Designing an antibody against a Caloramator quimbayensis repeat protein

Near the end of the target chain sits a lysine that our antibody approaches from both sides: the light chain meets its side chain, and the heavy chain meets its backbone. The target is a tetratricopeptide repeat-containing protein from Caloramator quimbayensis, possibly just one domain of it.

Target: MSFSCFNLALKLNWKEKNKSISRDYIEERLSRLYIVLGEYDKAINLLIKYRNNKNYINNAAKSYIFRTLNLAEELKNVS

Starting antibody Fv: VH: EVQLQESGPSLVKPSQTLSLTCSVTGDSVTRSRWSWIRKFPGNKLEYMGYIGSKGATYYHPSLKSRISITRDTSKNQHYLQLSSVTTEDTATYYCANGDGKYWGEGTLVTVSA VL: DIVLTQSPATLSVTPGDSVSLSCRASQSLGYSLHWYQQKSHESPRLLIKYAFDRVSGIPSRFSGSGSGTDFTLSINSVETEDFGMYFCQQSFSRPRTFGGGTKLEIK

Folding the sequences together gives this model.
């Protein structure tokens, strides 16, 4: 799925809260794409807000959002 | 516990090369990104550049023609060289780790005839 | 280059006061704005990363907020050990840049 498709999905999901795909899932997937591209600050910027307000995260997403965020931070610190 | 310490001359003449060493204890120089930052008189900070865990470097564009950051893994040290210095390079020089949590004590370098 | 403008340049307070320090960016940073403290004759100390994420070991009286171009460092009930310089630093784009600093001094 391209960057344009992900960004459109986020805009649609944000405006349509009762869609089947949650915003945190889309953001985590886009963050992983940024990690592959070496754009670690962009990856961190998508997910860091969930460290501040954990109430936005459903239980199914918690472990892999924070795992992806921690990976992005670690890769940034060594690159 | 990670500790960093800068060392080198405190006085350098214009047109010479400023050479500084950062000695690292408590972590391997190959396990993080290592940065050089300087603080000018008047409290202006400049991020000069860094060397990554695999040895790749990044340099501030205004310094790119004059700066070199290298490392010696056997001594667990990394180095700053800044060529063709002028009095405008007078500053306190710091080394720091990649996320900015650990800094050296800093060393004042004065460029003066 | 991204310019970070810190205000005020100097803030004179008594211990126990609560204060807010401003950092404004010339373009959006998302959350990629970090706060450092530097006391006299000491190296910089990282307080807050990514606008709000307090570094382990930093007292809870320090907090950060904002995103995009406007960021705030807040200190609840300033203690005598808090006086010194405060700098913001962005990592959103290269070159990484610092703000000009705010001096927090005793009144």

H: and L: mark heavy- and light-chain residues, target residues have no prefix, and numbering runs sequentially along each chain. Every structure and binding effect here is a computer's prediction, with nothing measured.

Our lysine is K76. The light chain covers the helical surface around it, including D41, N45, I48 and E73, while the heavy chain lies along N77 and V78. Each mutant is built on the best design so far and compared with it.

1. We begin with H:S53D, L:Y31H and L:K49W together. H:S53 hydrogen-bonds to the V78 backbone, L:Y31 rests on I48 and K49, and the framework residue L:K49 forms a salt bridge with E73. The mutant scores far below the starting design. It has no reliable bound structure, so we cannot tell which substitution is responsible.

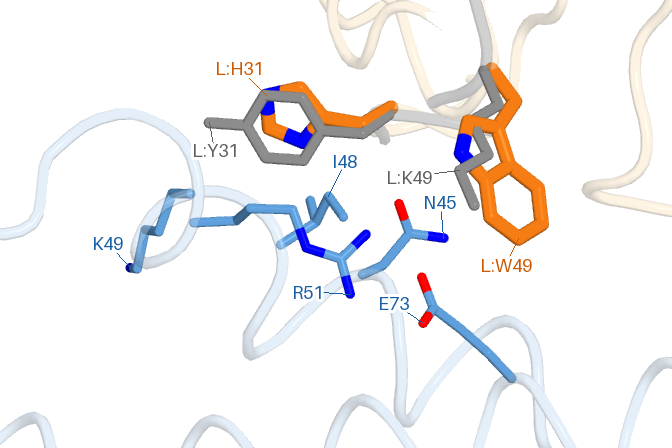
L:Y31H and L:K49W near N45, I48, K49, R51 and E73, with old side chains gray, new ones orange and target residues blue. Each close-up shows one of several predicted models, with close polar atoms joined by dashes; a bond that most other predictions lack is treated as absent in the text.

2. L:F92L changes a CDR-L3 phenylalanine that only grazes N45. Computed binding goes up, and we keep the substitution. The leucine brushes D41 and N45, and L:Y50 now packs against D41. Perhaps the smaller side chain lets its neighbors settle closer.

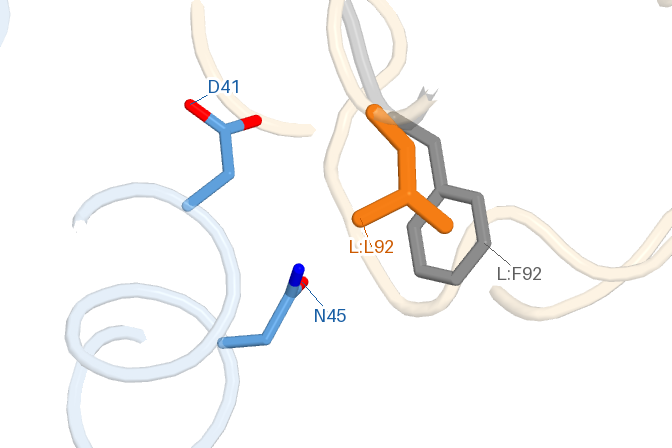
L:F92L beside D41 and N45.

3. In CDR-H1 we try H:R33K. The arginine hydrogen-bonds to the K76 backbone, pairs its own backbone with that of N77, and lies against V78 and S79. The prediction is essentially unchanged, so arginine stays. Lysine preserves these contacts and adds packing on N77, as suits another long, positive side chain.

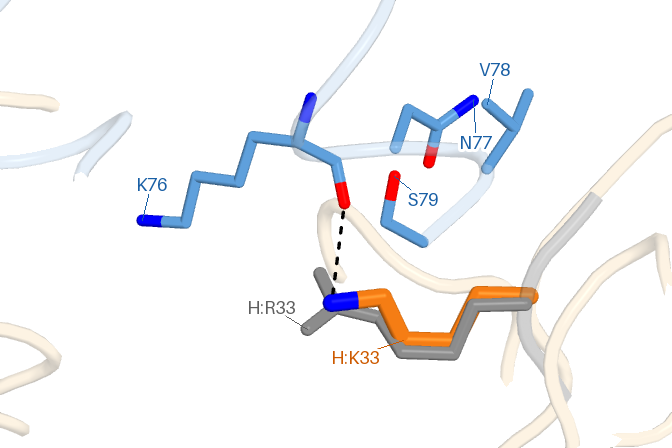
H:R33K along K76, N77, V78 and S79.

4. L:S32K replaces a CDR-L1 serine that hydrogen-bonds to D41 and N45. The predicted loss is large. No convincing complex emerges; although lysine could in principle pair with D41, it is probably too long for the space serine occupies.

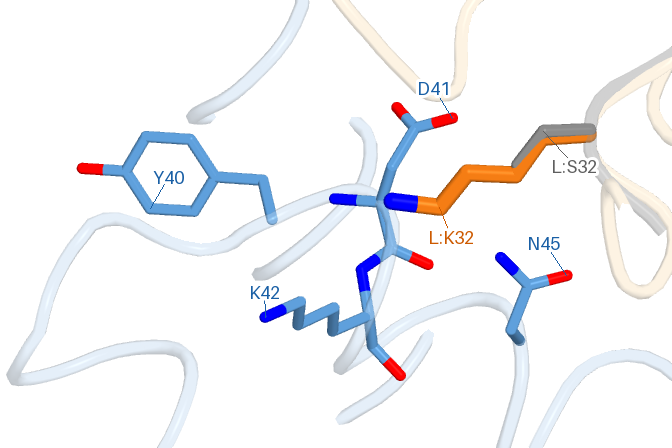
L:S32K overlaid on the earlier complex, near Y40, D41, K42 and N45.

5. With L:F52R we turn to a CDR-L2 ring lying across I48, K49 and N52. The predicted effect is negative. Arginine keeps only a faint contact with N52. It likely gives up useful nonpolar packing while bringing positive charge toward K49 and R51.

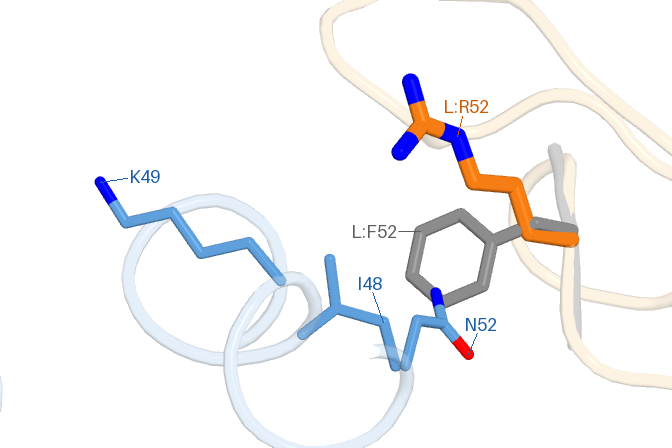
L:F52R beside I48, K49 and N52.

6. Back at the serine that bonds to D41 and N45, we make L:S32N. Computed binding goes down. Asparagine holds N45 but loses D41, and L:Y50 no longer packs on D41 either. Even a modestly larger polar group seems to fit less well here.

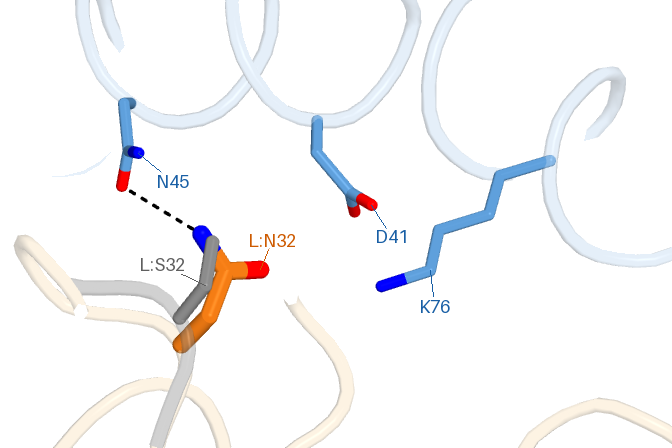
L:S32N with D41, N45 and K76.

7. Now we combine H:R33H, H:S53D and L:S32A. The first two positions hold the stretch from K76 to S79, and the third bonds to D41 and N45. This mutant scores far below the best design so far. The backbone-to-backbone bonds survive, but the heavy chain's other hydrogen bonds to K76 and V78 disappear, alanine merely skims N45, and L:Y50 loses its packing on D41. The damage may be cumulative; we cannot apportion it.

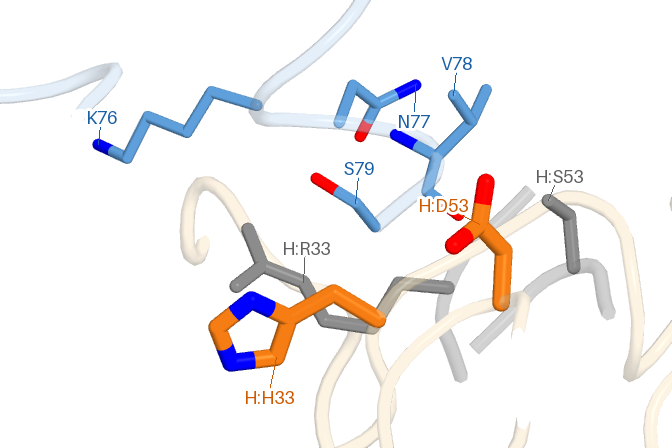
H:R33H and H:S53D along K76, N77, V78 and S79.

8. H:D99S alters a CDR-H3 aspartate that packs against N77. We get a predicted gain and carry it forward. Serine hardly reaches N77, so the contacts do not explain the result. One possibility is that it removes a charge that had no partner on the target.

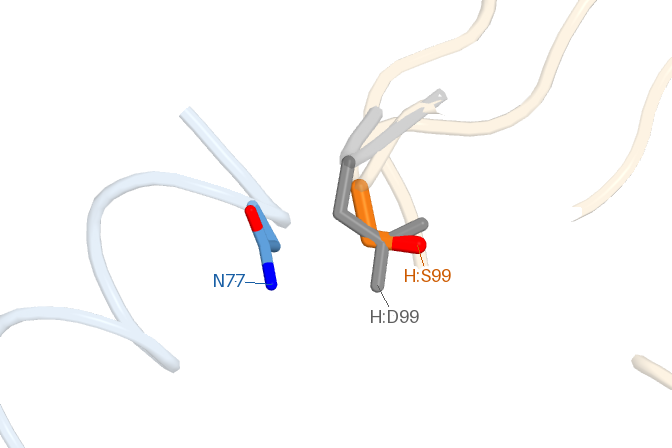
H:D99S next to N77.

9. L:Y50K changes a CDR-L2 tyrosine that hydrogen-bonds to D41 and K76 and packs on D41, I44 and I48. Computed binding falls steeply, and the antibody has no dependable placement. Lysine presumably cannot replace a ring that covers the isoleucines while offering a hydroxyl to charged neighbors, and it may also repel K76.

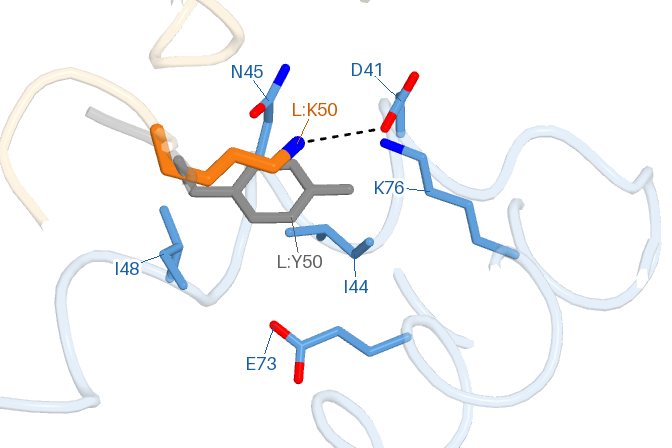
L:Y50K among D41, I44, N45, I48, E73 and K76.

10. Next come L:Y31D, L:S32N and L:Y50N. Between them, the original residues bond to D41, N45 and K76 and cover I44 and I48. The predicted effect is strongly negative, with no trustworthy structure to inspect. L:S32N is already unfavorable alone, and removing both rings probably strips cover from the isoleucines.

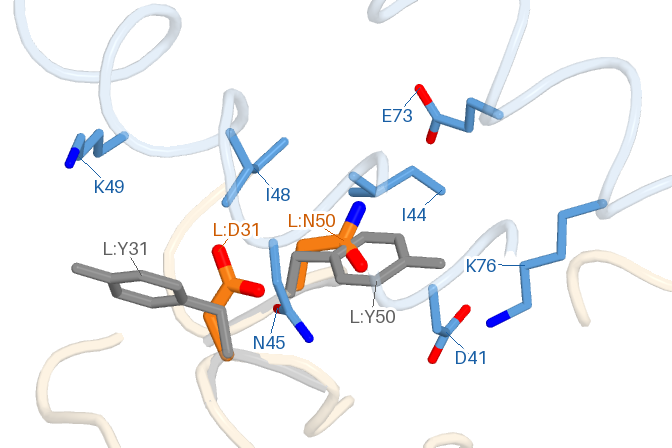
L:Y50N and L:Y31D overlaid on the earlier complex, around D41, I44, N45, I48, K49, E73 and K76.

11. L:D53W replaces a CDR-L2 aspartate that forms a salt bridge with R51 but also sits near the negative E73. The mutant scores about level, and we leave it behind. Tryptophan packs on I48 and R51, and L:F52 reaches R51, while L:Y50 loses hold of D41. New packing and relief from repulsion may roughly offset the lost interactions.

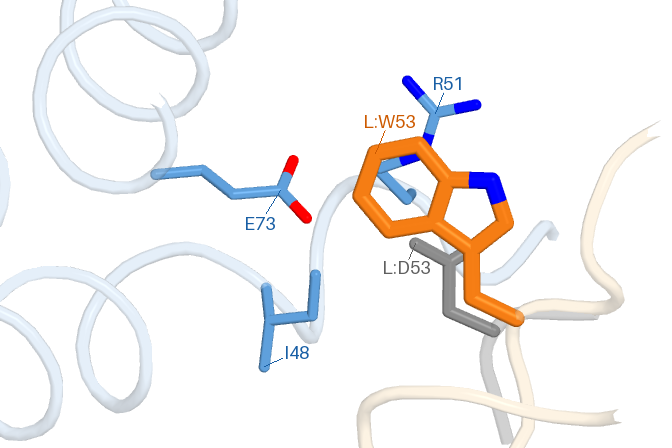
L:D53W beside I48, R51 and E73.

12. H:G98Y puts a ring on a CDR-H3 glycine that just brushes N77. The result is a large predicted loss. Tyrosine packs on K76 and H:R33 gains a bond to the S79 backbone, but both H:R33 and H:S53 lose their packing on V78, and the backbone pairing of H:S53 breaks. The added bulk seems to push the target's tail out of position.

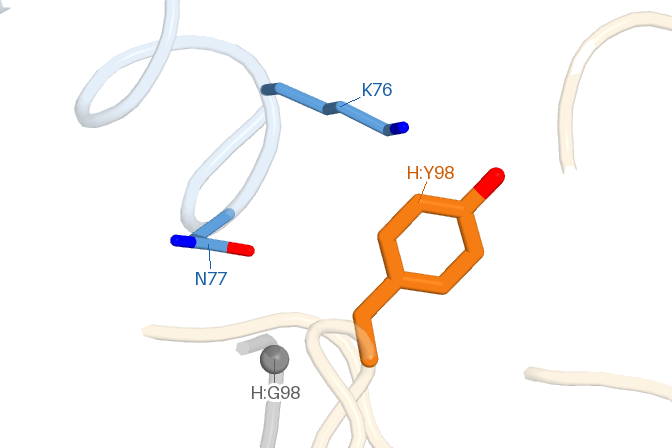
H:G98Y near K76 and N77.

13. This mutant carries H:Y50T, H:G52V and L:Y50E. In CDR-H2, the tyrosine lightly touches S79 and the glycine V78 and S79; L:Y50 still spans D41, I44, I48 and K76. Computed binding drops sharply, and no credible complex forms. Losing the light-chain tyrosine is a plausible cause, though the heavy-chain substitutions may contribute.

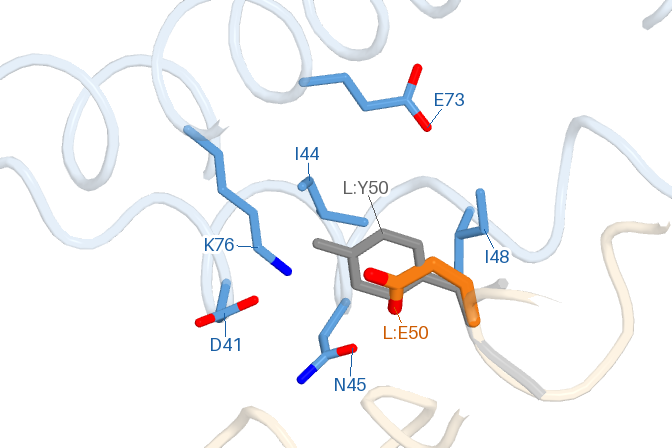
L:Y50E among D41, I44, N45, I48, E73 and K76.

14. Here we make H:G100Q, L:D53V and L:S91D. H:G100 has no persistent target contact, L:D53 pairs with R51, and L:S91 in CDR-L3 hydrogen-bonds to D41 and K76. The mutant scores above the best design so far, and all three are kept. The new aspartate forms a salt bridge with K76, despite lying near D41. Valine packs on I48 and R51, L:F52 gains R51, and glutamine makes no lasting contact. Meanwhile L:S32 lets go of D41, and H:R33 of S79. The salt bridge and added packing are plausible explanations, but none of these substitutions is tested alone.

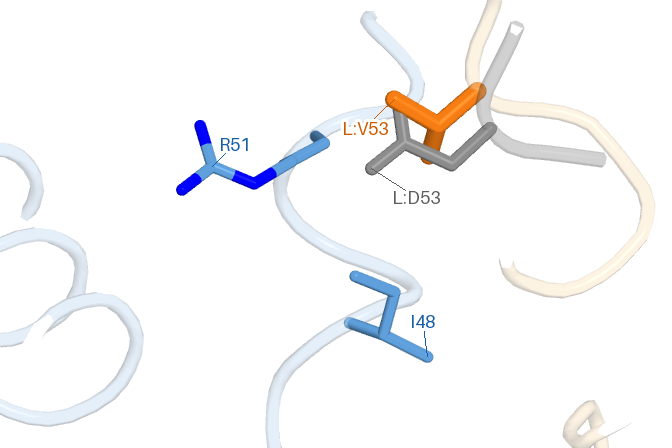
L:D53V beside I48 and R51.

15. We then try H:R33Q, L:Y50Q and L:R96L. H:R33 holds K76 through V78, L:Y50 now packs on I44, I48 and E73 while bonding to K76, and L:R96 in CDR-L3 grazes K76. The predicted effect is heavily negative, and the bound arrangement is uncertain. Again the missing tyrosine is a suspect, but all three residues surround K76 and could share the cost.

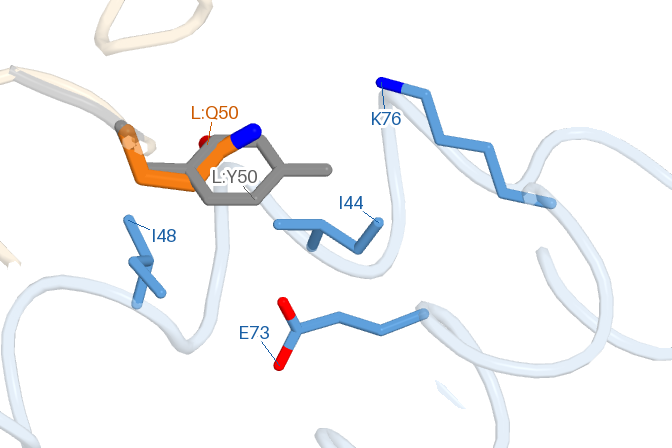
L:Y50Q overlaid on the earlier complex, near I44, I48, E73 and K76.

16. H:R33L, on its own, replaces the arginine that bonds to the K76 and N77 backbones and packs on V78. Computed binding holds about steady, so we retain arginine. Leucine loses the K76 bond but keeps the backbone pairing and packs on N77 and V78; elsewhere, L:F52 loses contact with K49. A positive charge therefore seems dispensable at H:33.

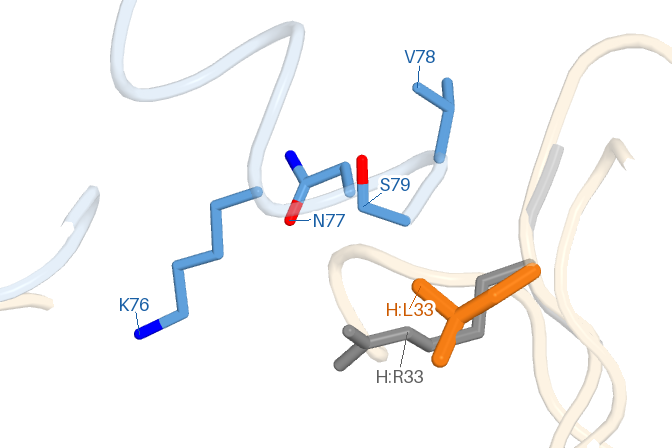
H:R33L along K76, N77, V78 and S79.

The overall best is mutant 14, carrying L:F92L, H:D99S, H:G100Q, L:D53V and L:S91D. It scores far above the starting design, with a confidently predicted interface.

Final design: VH: EVQLQESGPSLVKPSQTLSLTCSVTGDSVTRSRWSWIRKFPGNKLEYMGYIGSKGATYYHPSLKSRISITRDTSKNQHYLQLSSVTTEDTATYYCANGSQKYWGEGTLVTVSA VL: DIVLTQSPATLSVTPGDSVSLSCRASQSLGYSLHWYQQKSHESPRLLIKYAFVRVSGIPSRFSGSGSGTDFTLSINSVETEDFGMYFCQQDLSRPRTFGGGTKLEIK

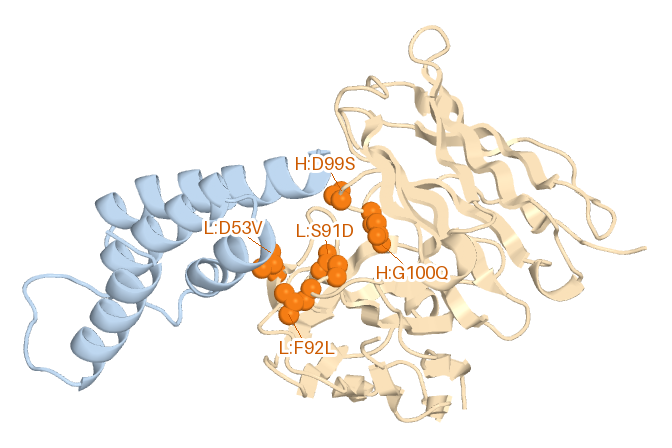
The final complex, with the target pale blue, the antibody pale orange and side chains that differ from the start as orange spheres.

So what does this target want? On the helical surface, the predictions favor aromatic cover: tyrosine at L:50, over I44 and I48 and bonded to K76, and phenylalanine at L:52. They prefer a small serine at L:32, facing N45. The best design also places aspartate at L:91 against K76, valine at L:53 against I48 and R51, tyrosine at L:31 over I48 and K49, and lysine at L:49 against E73, though these are not individually established. At the lightly touching positions L:92 and H:99, leucine and serine are favored.

Along the target's tail, the predictions favor keeping the backbones of H:33 and H:S53 paired with N77 and V78, with arginine, lysine or leucine all acceptable at H:33. They argue against bulk at H:98, larger side chains at L:32, and trading the L:Y50 or L:F52 rings for positively charged side chains.